Engineer: The target is the terminase small subunit: MEKPINDAVEYLYTHGRKYAEAKSHRVYLEEYRKSQKSMLMKAAMADGRAKTVAAAEIEAYSDPTYLELLKALETAVEREEGFRWGLISAQAKIEVWRSQEASNRTMDRAVM

The starting nanobody, numbered sequentially along its chain, is: EVQLVESGGGLVQAGGSLRLSCVASGIDISRKYMAWYRQPPGNERDWVATILGGATFYADSVKGRFTVSRDNAKNTLYLQMNSLEPEDTATYYCWDNSNKIWGQGTLVTVSS

The two are predicted to dock like this:
Amino acid sequence: MEKPINDAVEYLYTHGRKYAEAKSHRVYLEEYRKSQKSMLMKAAMADGRAKTVAAAEIEAYSDPTYLELLKALETAVEREEGFRWGLISAQAKIEVWRSQEASNRTMDRAVM
Amino acid sequence: EVQLVESGGGLVQAGGSLRLSCVASGIDISRKYMAWYRQPPGNERDWVATILGGATFYADSVKGRFTVSRDNAKNTLYLQMNSLEPEDTATYYCWDNSNKIWGQGTLVTVSS
Repeated sequence: MEKPINDAVEYLYTHGRKYAEAKSHRVYLEEYRKSQKSMLMKAAMADGRAKTVAAAEIEAYSDPTYLELLKALETAVEREEGFRWGLISAQAKIEVWRSQEASNRTMDRAVM
Repeated sequence: EVQLVESGGGLVQAGGSLRLSCVASGIDISRKYMAWYRQPPGNERDWVATILGGATFYADSVKGRFTVSRDNAKNTLYLQMNSLEPEDTATYYCWDNSNKIWGQGTLVTVSS
């Protein structure tokens, strides 16, 4: 049991900041998406490709640049969730170990 | 067929600089989410930097020292690494998020 619990404790020690970093990146991309949509709408109106706000919004959502940002958000969410669930899994491994140790001590007392 | 080929790695003294290149073929990397990762000896592959359109993002450990960029005419992604430290020793990989393709890697060794 020593190696799996040591690995879990090491994971917690080394991955908390990685989770925070991944979350900050994802949140920033969400705000960046709004700015990019606005820029694409303005470009569509300036270029004459759209004459109304509704038409400009259609142009922005279909732009290849916007679609690449959606792929970037997919990756950022996956990275954030990977670290989040890694931390949760590491904590769960420690709790299982603690429960087994408490049960072992209870069994030892009962036999006595 | 999509291929990414990294180059520019080598041995450098602490405090030194290197520029890594990643030449892409079979895809156009303009506007794509492209990234640099690194794998220190005996450790997991860690994220280093991302470029998406005109936006760049960096891991806390390299912020202010590393710069990611690309040359769309040469279809090449760059990583400028300044103020190198022994902790930066790793194999550096280029990554194409859309196709989930890694390059072969280029080794960077920073001596104290």

Analyst: All structures and binding effects here are computational predictions, with no experimental measurements behind them.

Engineer: What do the binder replacements R31H, Y58H and S98Y do to binding?

Analyst: In the starting design, our reference, R31 in CDR1 hydrogen-bonds to target T65, Y58 in CDR2 grazes E21, and S98 in CDR3 hydrogen-bonds to E68. Predicted binding weakens. No reliable pose emerges, so losing those bonds is only a possible cause.

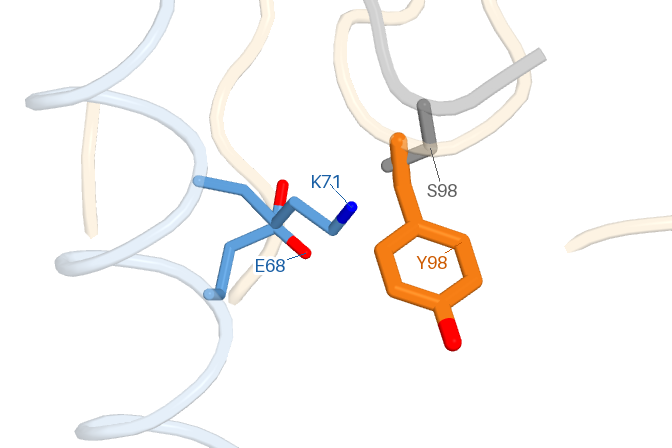
S98Y is shown with the old side chain gray, the new one orange, and target E68 and K71 blue. The close-ups each come from a single predicted structure, whose polar contacts are dashed; only those that persist from model to model count as bonds in the text.

Engineer: Is the design with R31S, Y33W and F57Y a better binder than the reference?

Analyst: R31 bonds to target T65, Y33 contacts E68 and A72, and F57 rests against H25, Y28 and L29. No, it is predicted to be far poorer. Its placement is uncertain, though the enlarged aromatics may fit badly.

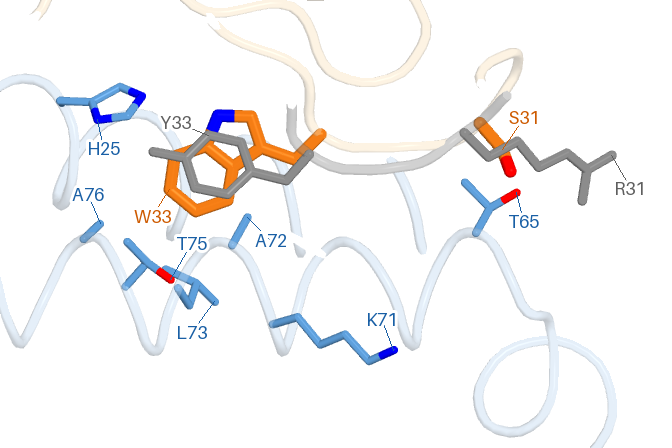
Y33W and R31S appear with target H25, T65, A72 and T75.

Engineer: Do A55G and F57I, in CDR2, do anything to binding at all?

Analyst: A55 meets target Y32, beside the patch F57 covers. Not really, they are neutral in the prediction, so the reference stays. I57 keeps target H25 and Y28 but loses L29, while binder T50 gains H25 and binder L52 gains Y32, which may compensate.

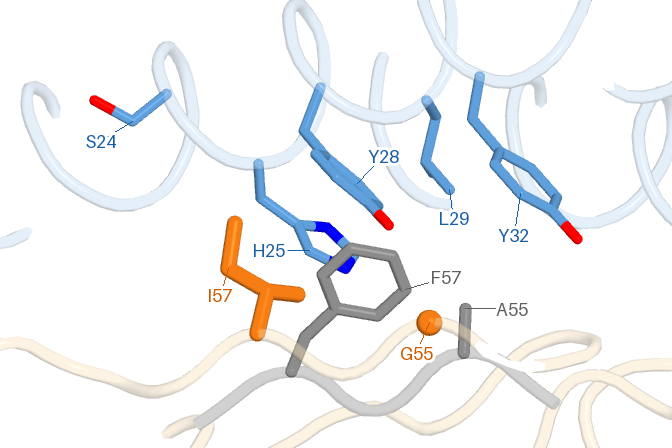
F57I and A55G appear with target H25, Y28, L29 and Y32.

Engineer: Y33F, L52Y and N97A: good idea or bad idea?

Analyst: Y33 lies against target A72, L52 against E68 and L69, and N97 hydrogen-bonds to T75 and the K71 backbone. Bad idea; modelled binding drops sharply. There is no dependable pose, but alanine cannot make asparagine's side-chain bonds, which may contribute.

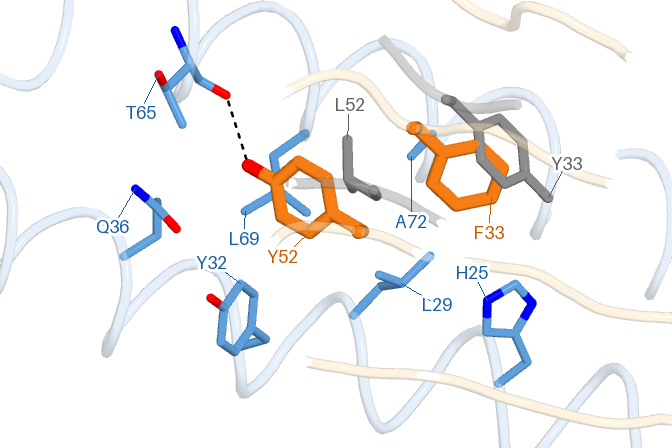
L52Y and Y33F appear with target L29, Y32, L69 and A72.

Engineer: What do Y33F and A59V do?

Analyst: Y33 has its A72 contact and a backbone hydrogen bond with target E68, while A59 only brushes E21. They weaken predicted binding. Without a settled pose, the contacts cannot say why.

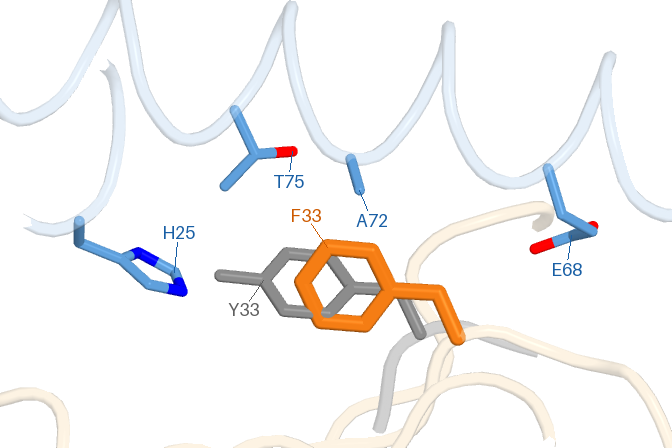
Y33F appears with target H25, E68, A72 and T75.

Engineer: Does the design with Y33V, Y58S and N97Y beat the reference?

Analyst: Y33 contacts target E68 and A72, Y58 hardly reaches E21, and N97 bonds to K71 and T75. Yes, it is predicted to bind better and becomes the reference. V33 meets target L69 and A72, and S58 has no steady contact. Y97 lies against H25, A72 and T75, hydrogen-bonding to H25 and, through backbone, T75. Its ring may cover this helical surface better, though no replacement is isolated.

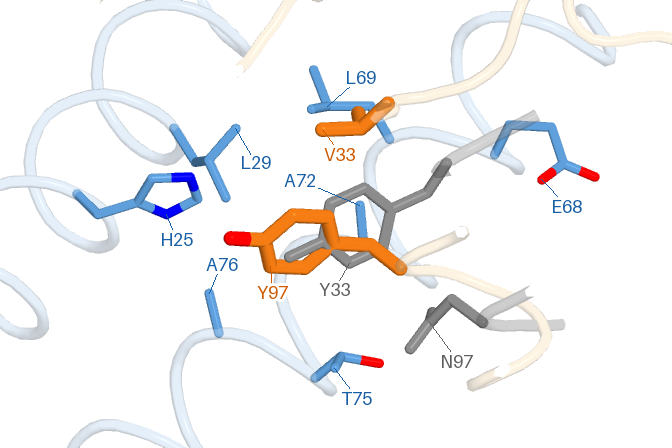
N97Y and Y33V appear with target H25, L69, A72 and T75.

Engineer: Do R31N and K32S affect binding at all?

Analyst: R31 now pairs with target D63 and bonds to T65, while K32 pairs with E68. Yes, they weaken computed binding. N31 keeps the T65 bond, but S32 scarcely reaches E68. Losing both salt bridges is the likely cost.

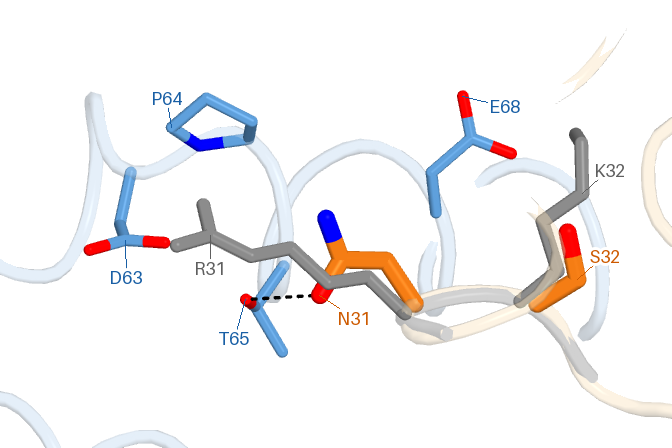
R31N and K32S appear with target D63, T65 and E68.

Engineer: S98Y and K100Y in CDR3: good idea or bad?

Analyst: S98 bonds to target E68 and touches K71; K100 touches T75 and forms a salt bridge with E78. Bad idea; expected affinity falls steeply. No trustworthy pose results, but added bulk and lost charge could both matter.

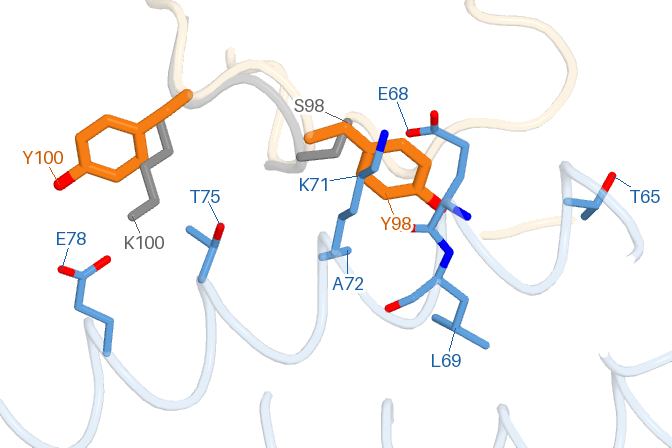
S98Y and K100Y are laid onto the earlier pose, with target E68, K71, T75 and E78.

Engineer: What do V33Y and S98D do to binding?

Analyst: V33 sits against target L69 and A72, and S98 contacts E68 and K71. They greatly strengthen predicted binding, making this design the reference. The pose shifts, and binder R31 loses its bonds to D63 and T65. The restored Y33 spans target K71, A72 and T75, hydrogen-bonding to T75. D98 forms a salt bridge with K71, as does framework D46 with target R79. These gains plausibly outweigh placing D98 near the like-charged E68.

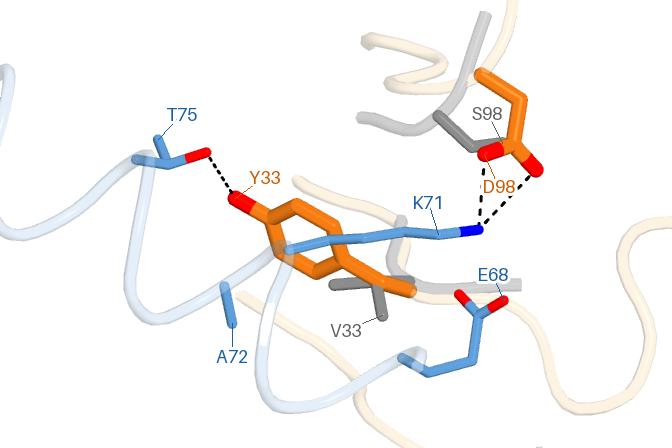
V33Y and S98D appear with target E68, K71, A72 and T75, the old binder laid onto the new pose.

Engineer: Is the Y33R and L52F design a better binder?

Analyst: Y33 covers target K71, A72 and T75, and L52 meets E68 and L69. No, it is modelled as much poorer. Its pose is unresolved; arginine might repel K71, or phenylalanine might crowd the helix.

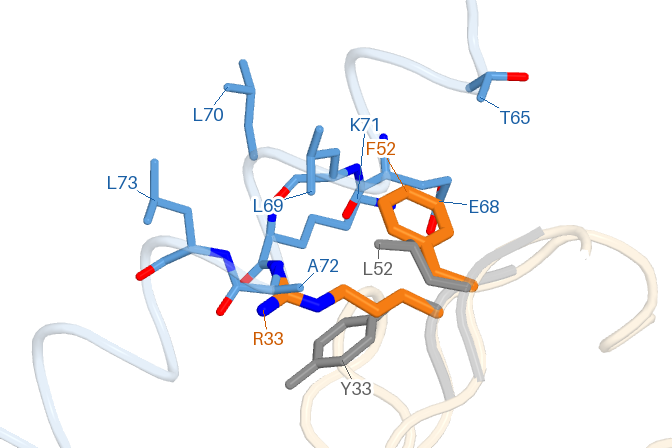
Y33R and L52F are laid onto the earlier pose, with target E68, L69, K71 and A72.

Engineer: Do Y33M, F57Y and Y97F change anything?

Analyst: Y33 bonds to target T75, F57 covers H25, Y28, L29 and Y32, and Y97 now touches K71 and bonds to E74. Yes, predicted binding is far weaker. No clear pose forms, but removing two hydrogen-bonding hydroxyls may contribute.

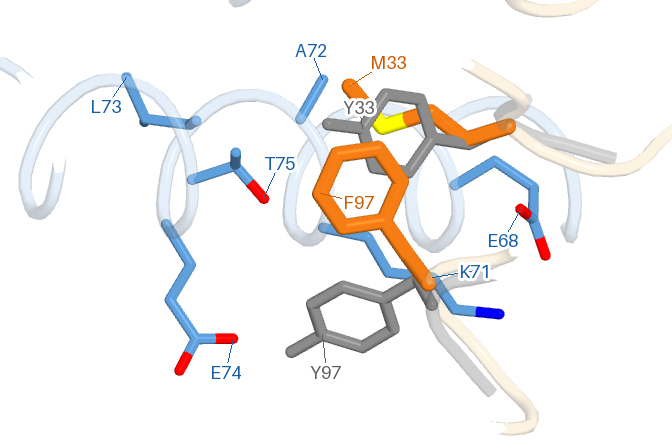
Y33M and Y97F are laid onto the earlier pose, with target K71, E74 and T75.

Engineer: Y33A with A55V: good idea or bad?

Analyst: Y33 spans target K71, A72 and T75, while A55 just skims Y32. Bad idea; computed binding drops heavily. V55 now rests on Y32, but A33 contacts only E68, and binder Y97 loses E74. The missing ring probably costs more than valine adds.

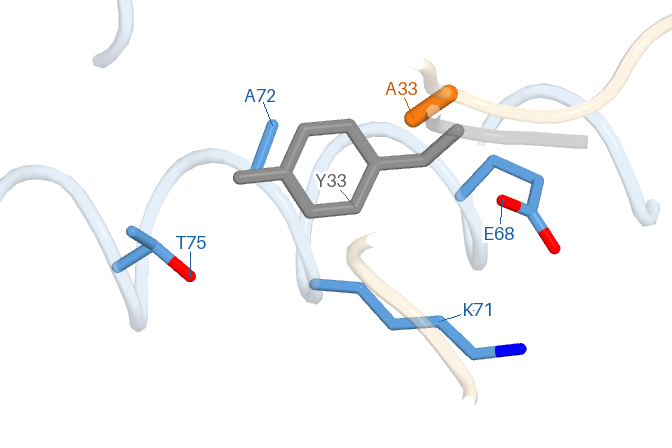
Y33A appears with target E68, K71, A72 and T75.

Engineer: What do A55L and Y97V do?

Analyst: A55 grazes target Y32, and Y97 lies along K71 and E74. They weaken predicted binding greatly. The placement is unclear, though valine presumably lacks the reach of tyrosine and cannot replace its bond to E74.

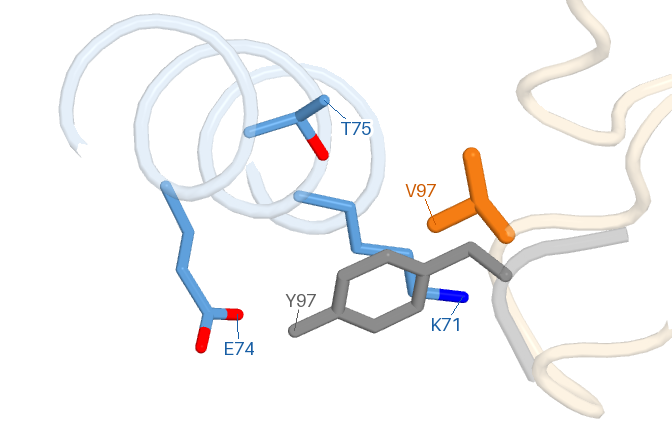
Y97V is laid onto the earlier pose, with target K71, E74 and T75.

Engineer: Does the design with Y33D, F57Y and Y97E improve on the reference?

Analyst: Y33 and Y97 share target K71 and its neighbours, while F57 covers the Y28 patch. No, it is expected to bind far worse. No firm pose emerges; the acids remove ring surface, and E97 may repel target E74.

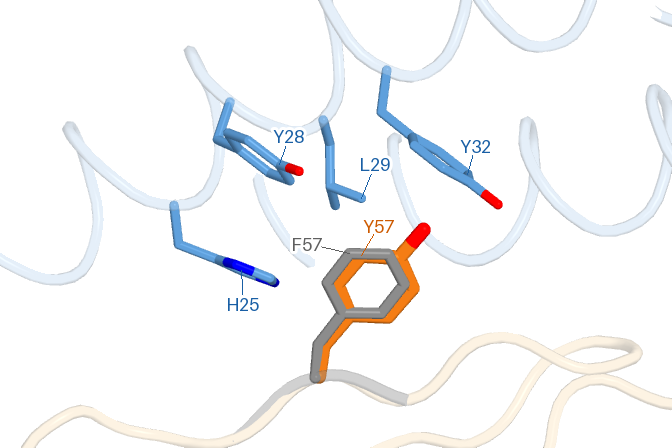
F57Y is laid onto the earlier pose, with target H25, Y28, L29 and Y32.

Engineer: Do F57K and Y97E have any effect?

Analyst: F57 contacts target H25, Y28, L29 and Y32, and Y97 bonds to E74. Yes, modelled binding weakens sharply. Without a reliable pose, I can only infer that lysine suits that largely nonpolar patch poorly, or that glutamate is unwelcome beside E74.

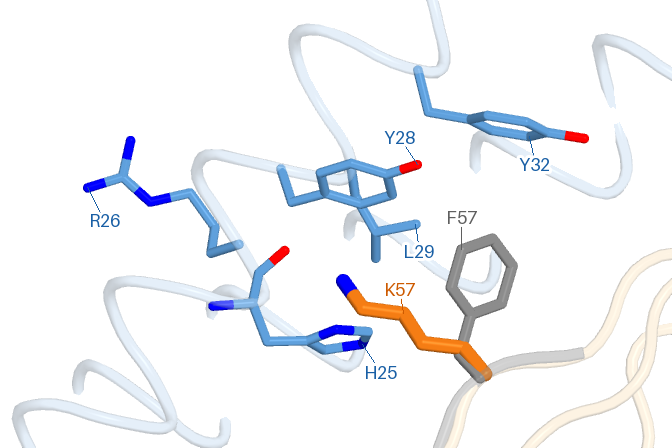
F57K is laid onto the earlier pose, with target H25, Y28, L29 and Y32.

Engineer: K32S, Y33L and L52V: good idea or bad?

Analyst: K32 sits near the like-charged target K71, Y33 bonds to T75, and L52 touches E68 and L69. Bad idea; predicted affinity plunges. The pose is uncertain, but lost packing may outweigh any relief from repulsion.

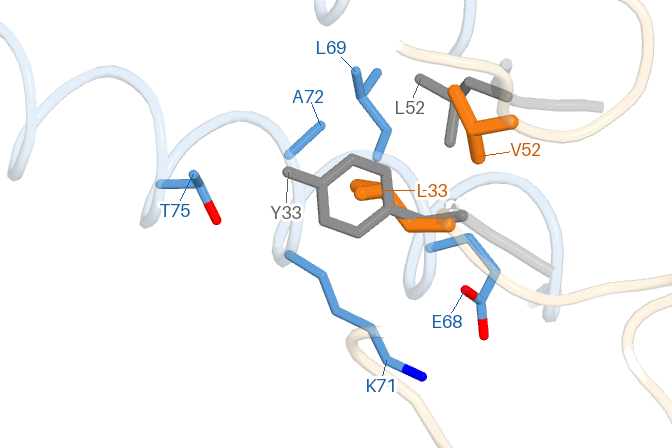
Y33L and L52V are laid onto the earlier pose, with target E68, L69, K71 and T75.

Engineer: What do Y33S and A59G do?

Analyst: Y33 covers target K71, A72 and T75; A59 hardly meets E21. They leave computed binding much weaker. No convincing pose appears, and serine is probably too small to stand in for the ring.

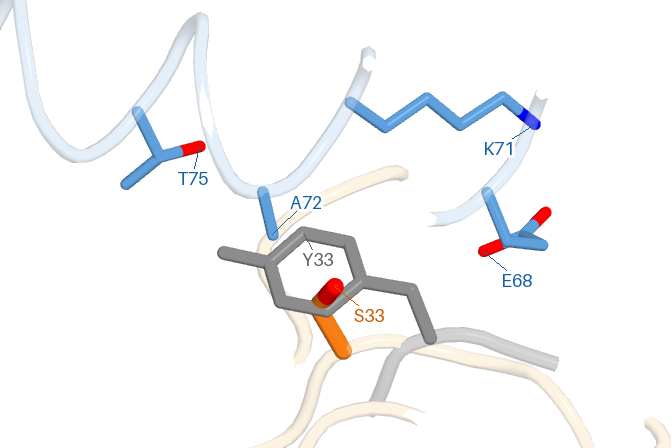
Y33S appears with target E68, K71, A72 and T75.

Engineer: Is the R31I, W95H and Y97I design a better binder?

Analyst: R31 brushes target T65 and E68, W95 brushes T75, and Y97 engages K71 and E74. No, it is predicted to be far poorer. With its pose undetermined, lost Y97 contacts or a disturbed CDR3 shape are only guesses.

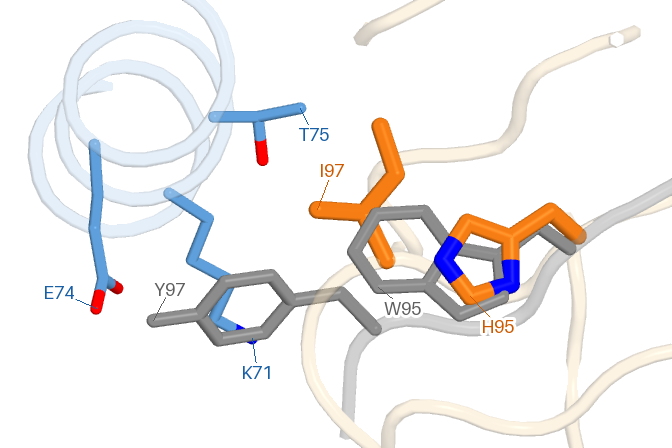
Y97I and W95H are laid onto the earlier pose, with target K71, E74 and T75.

Engineer: Which design is best overall?

Analyst: The one carrying Y58S, N97Y and S98D, with Y33 restored. It is predicted to bind far better than the start, with moderate confidence in its interface: EVQLVESGGGLVQAGGSLRLSCVASGIDISRKYMAWYRQPPGNERDWVATILGGATFSADSVKGRFTVSRDNAKNTLYLQMNSLEPEDTATYYCWDYDNKIWGQGTLVTVSS

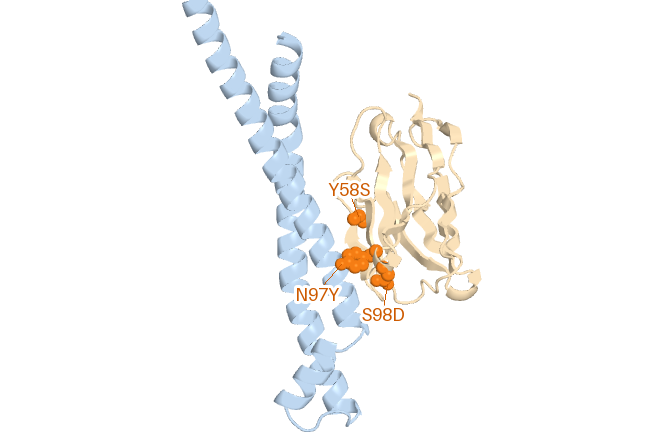
The final complex shows the target in pale blue, the binder in pale orange, and side chains that differ from the start as orange spheres.

Engineer: What does this target want from a binder?

Analyst: The predictions favor tyrosines at binder positions 33 and 97, lying along the target helix around K71 and hydrogen-bonding to T75 and E74, with aspartate at 98 to pair with K71. They also favor hydrophobic cover: binder L52 on target E68 and L69, and binder F57 on H25, Y28, L29 and Y32, although isoleucine at 57 holds level alongside A55G in the starting design. Framework D46 and W47 engage target R79.

Designs that replace either tyrosine in the final arrangement, put tyrosine at 98, an aromatic at 52, or tyrosine or lysine at 57 are all predicted to bind worse. Each carries several replacements, so these are combinations to avoid, and the share of any single residue remains an inference.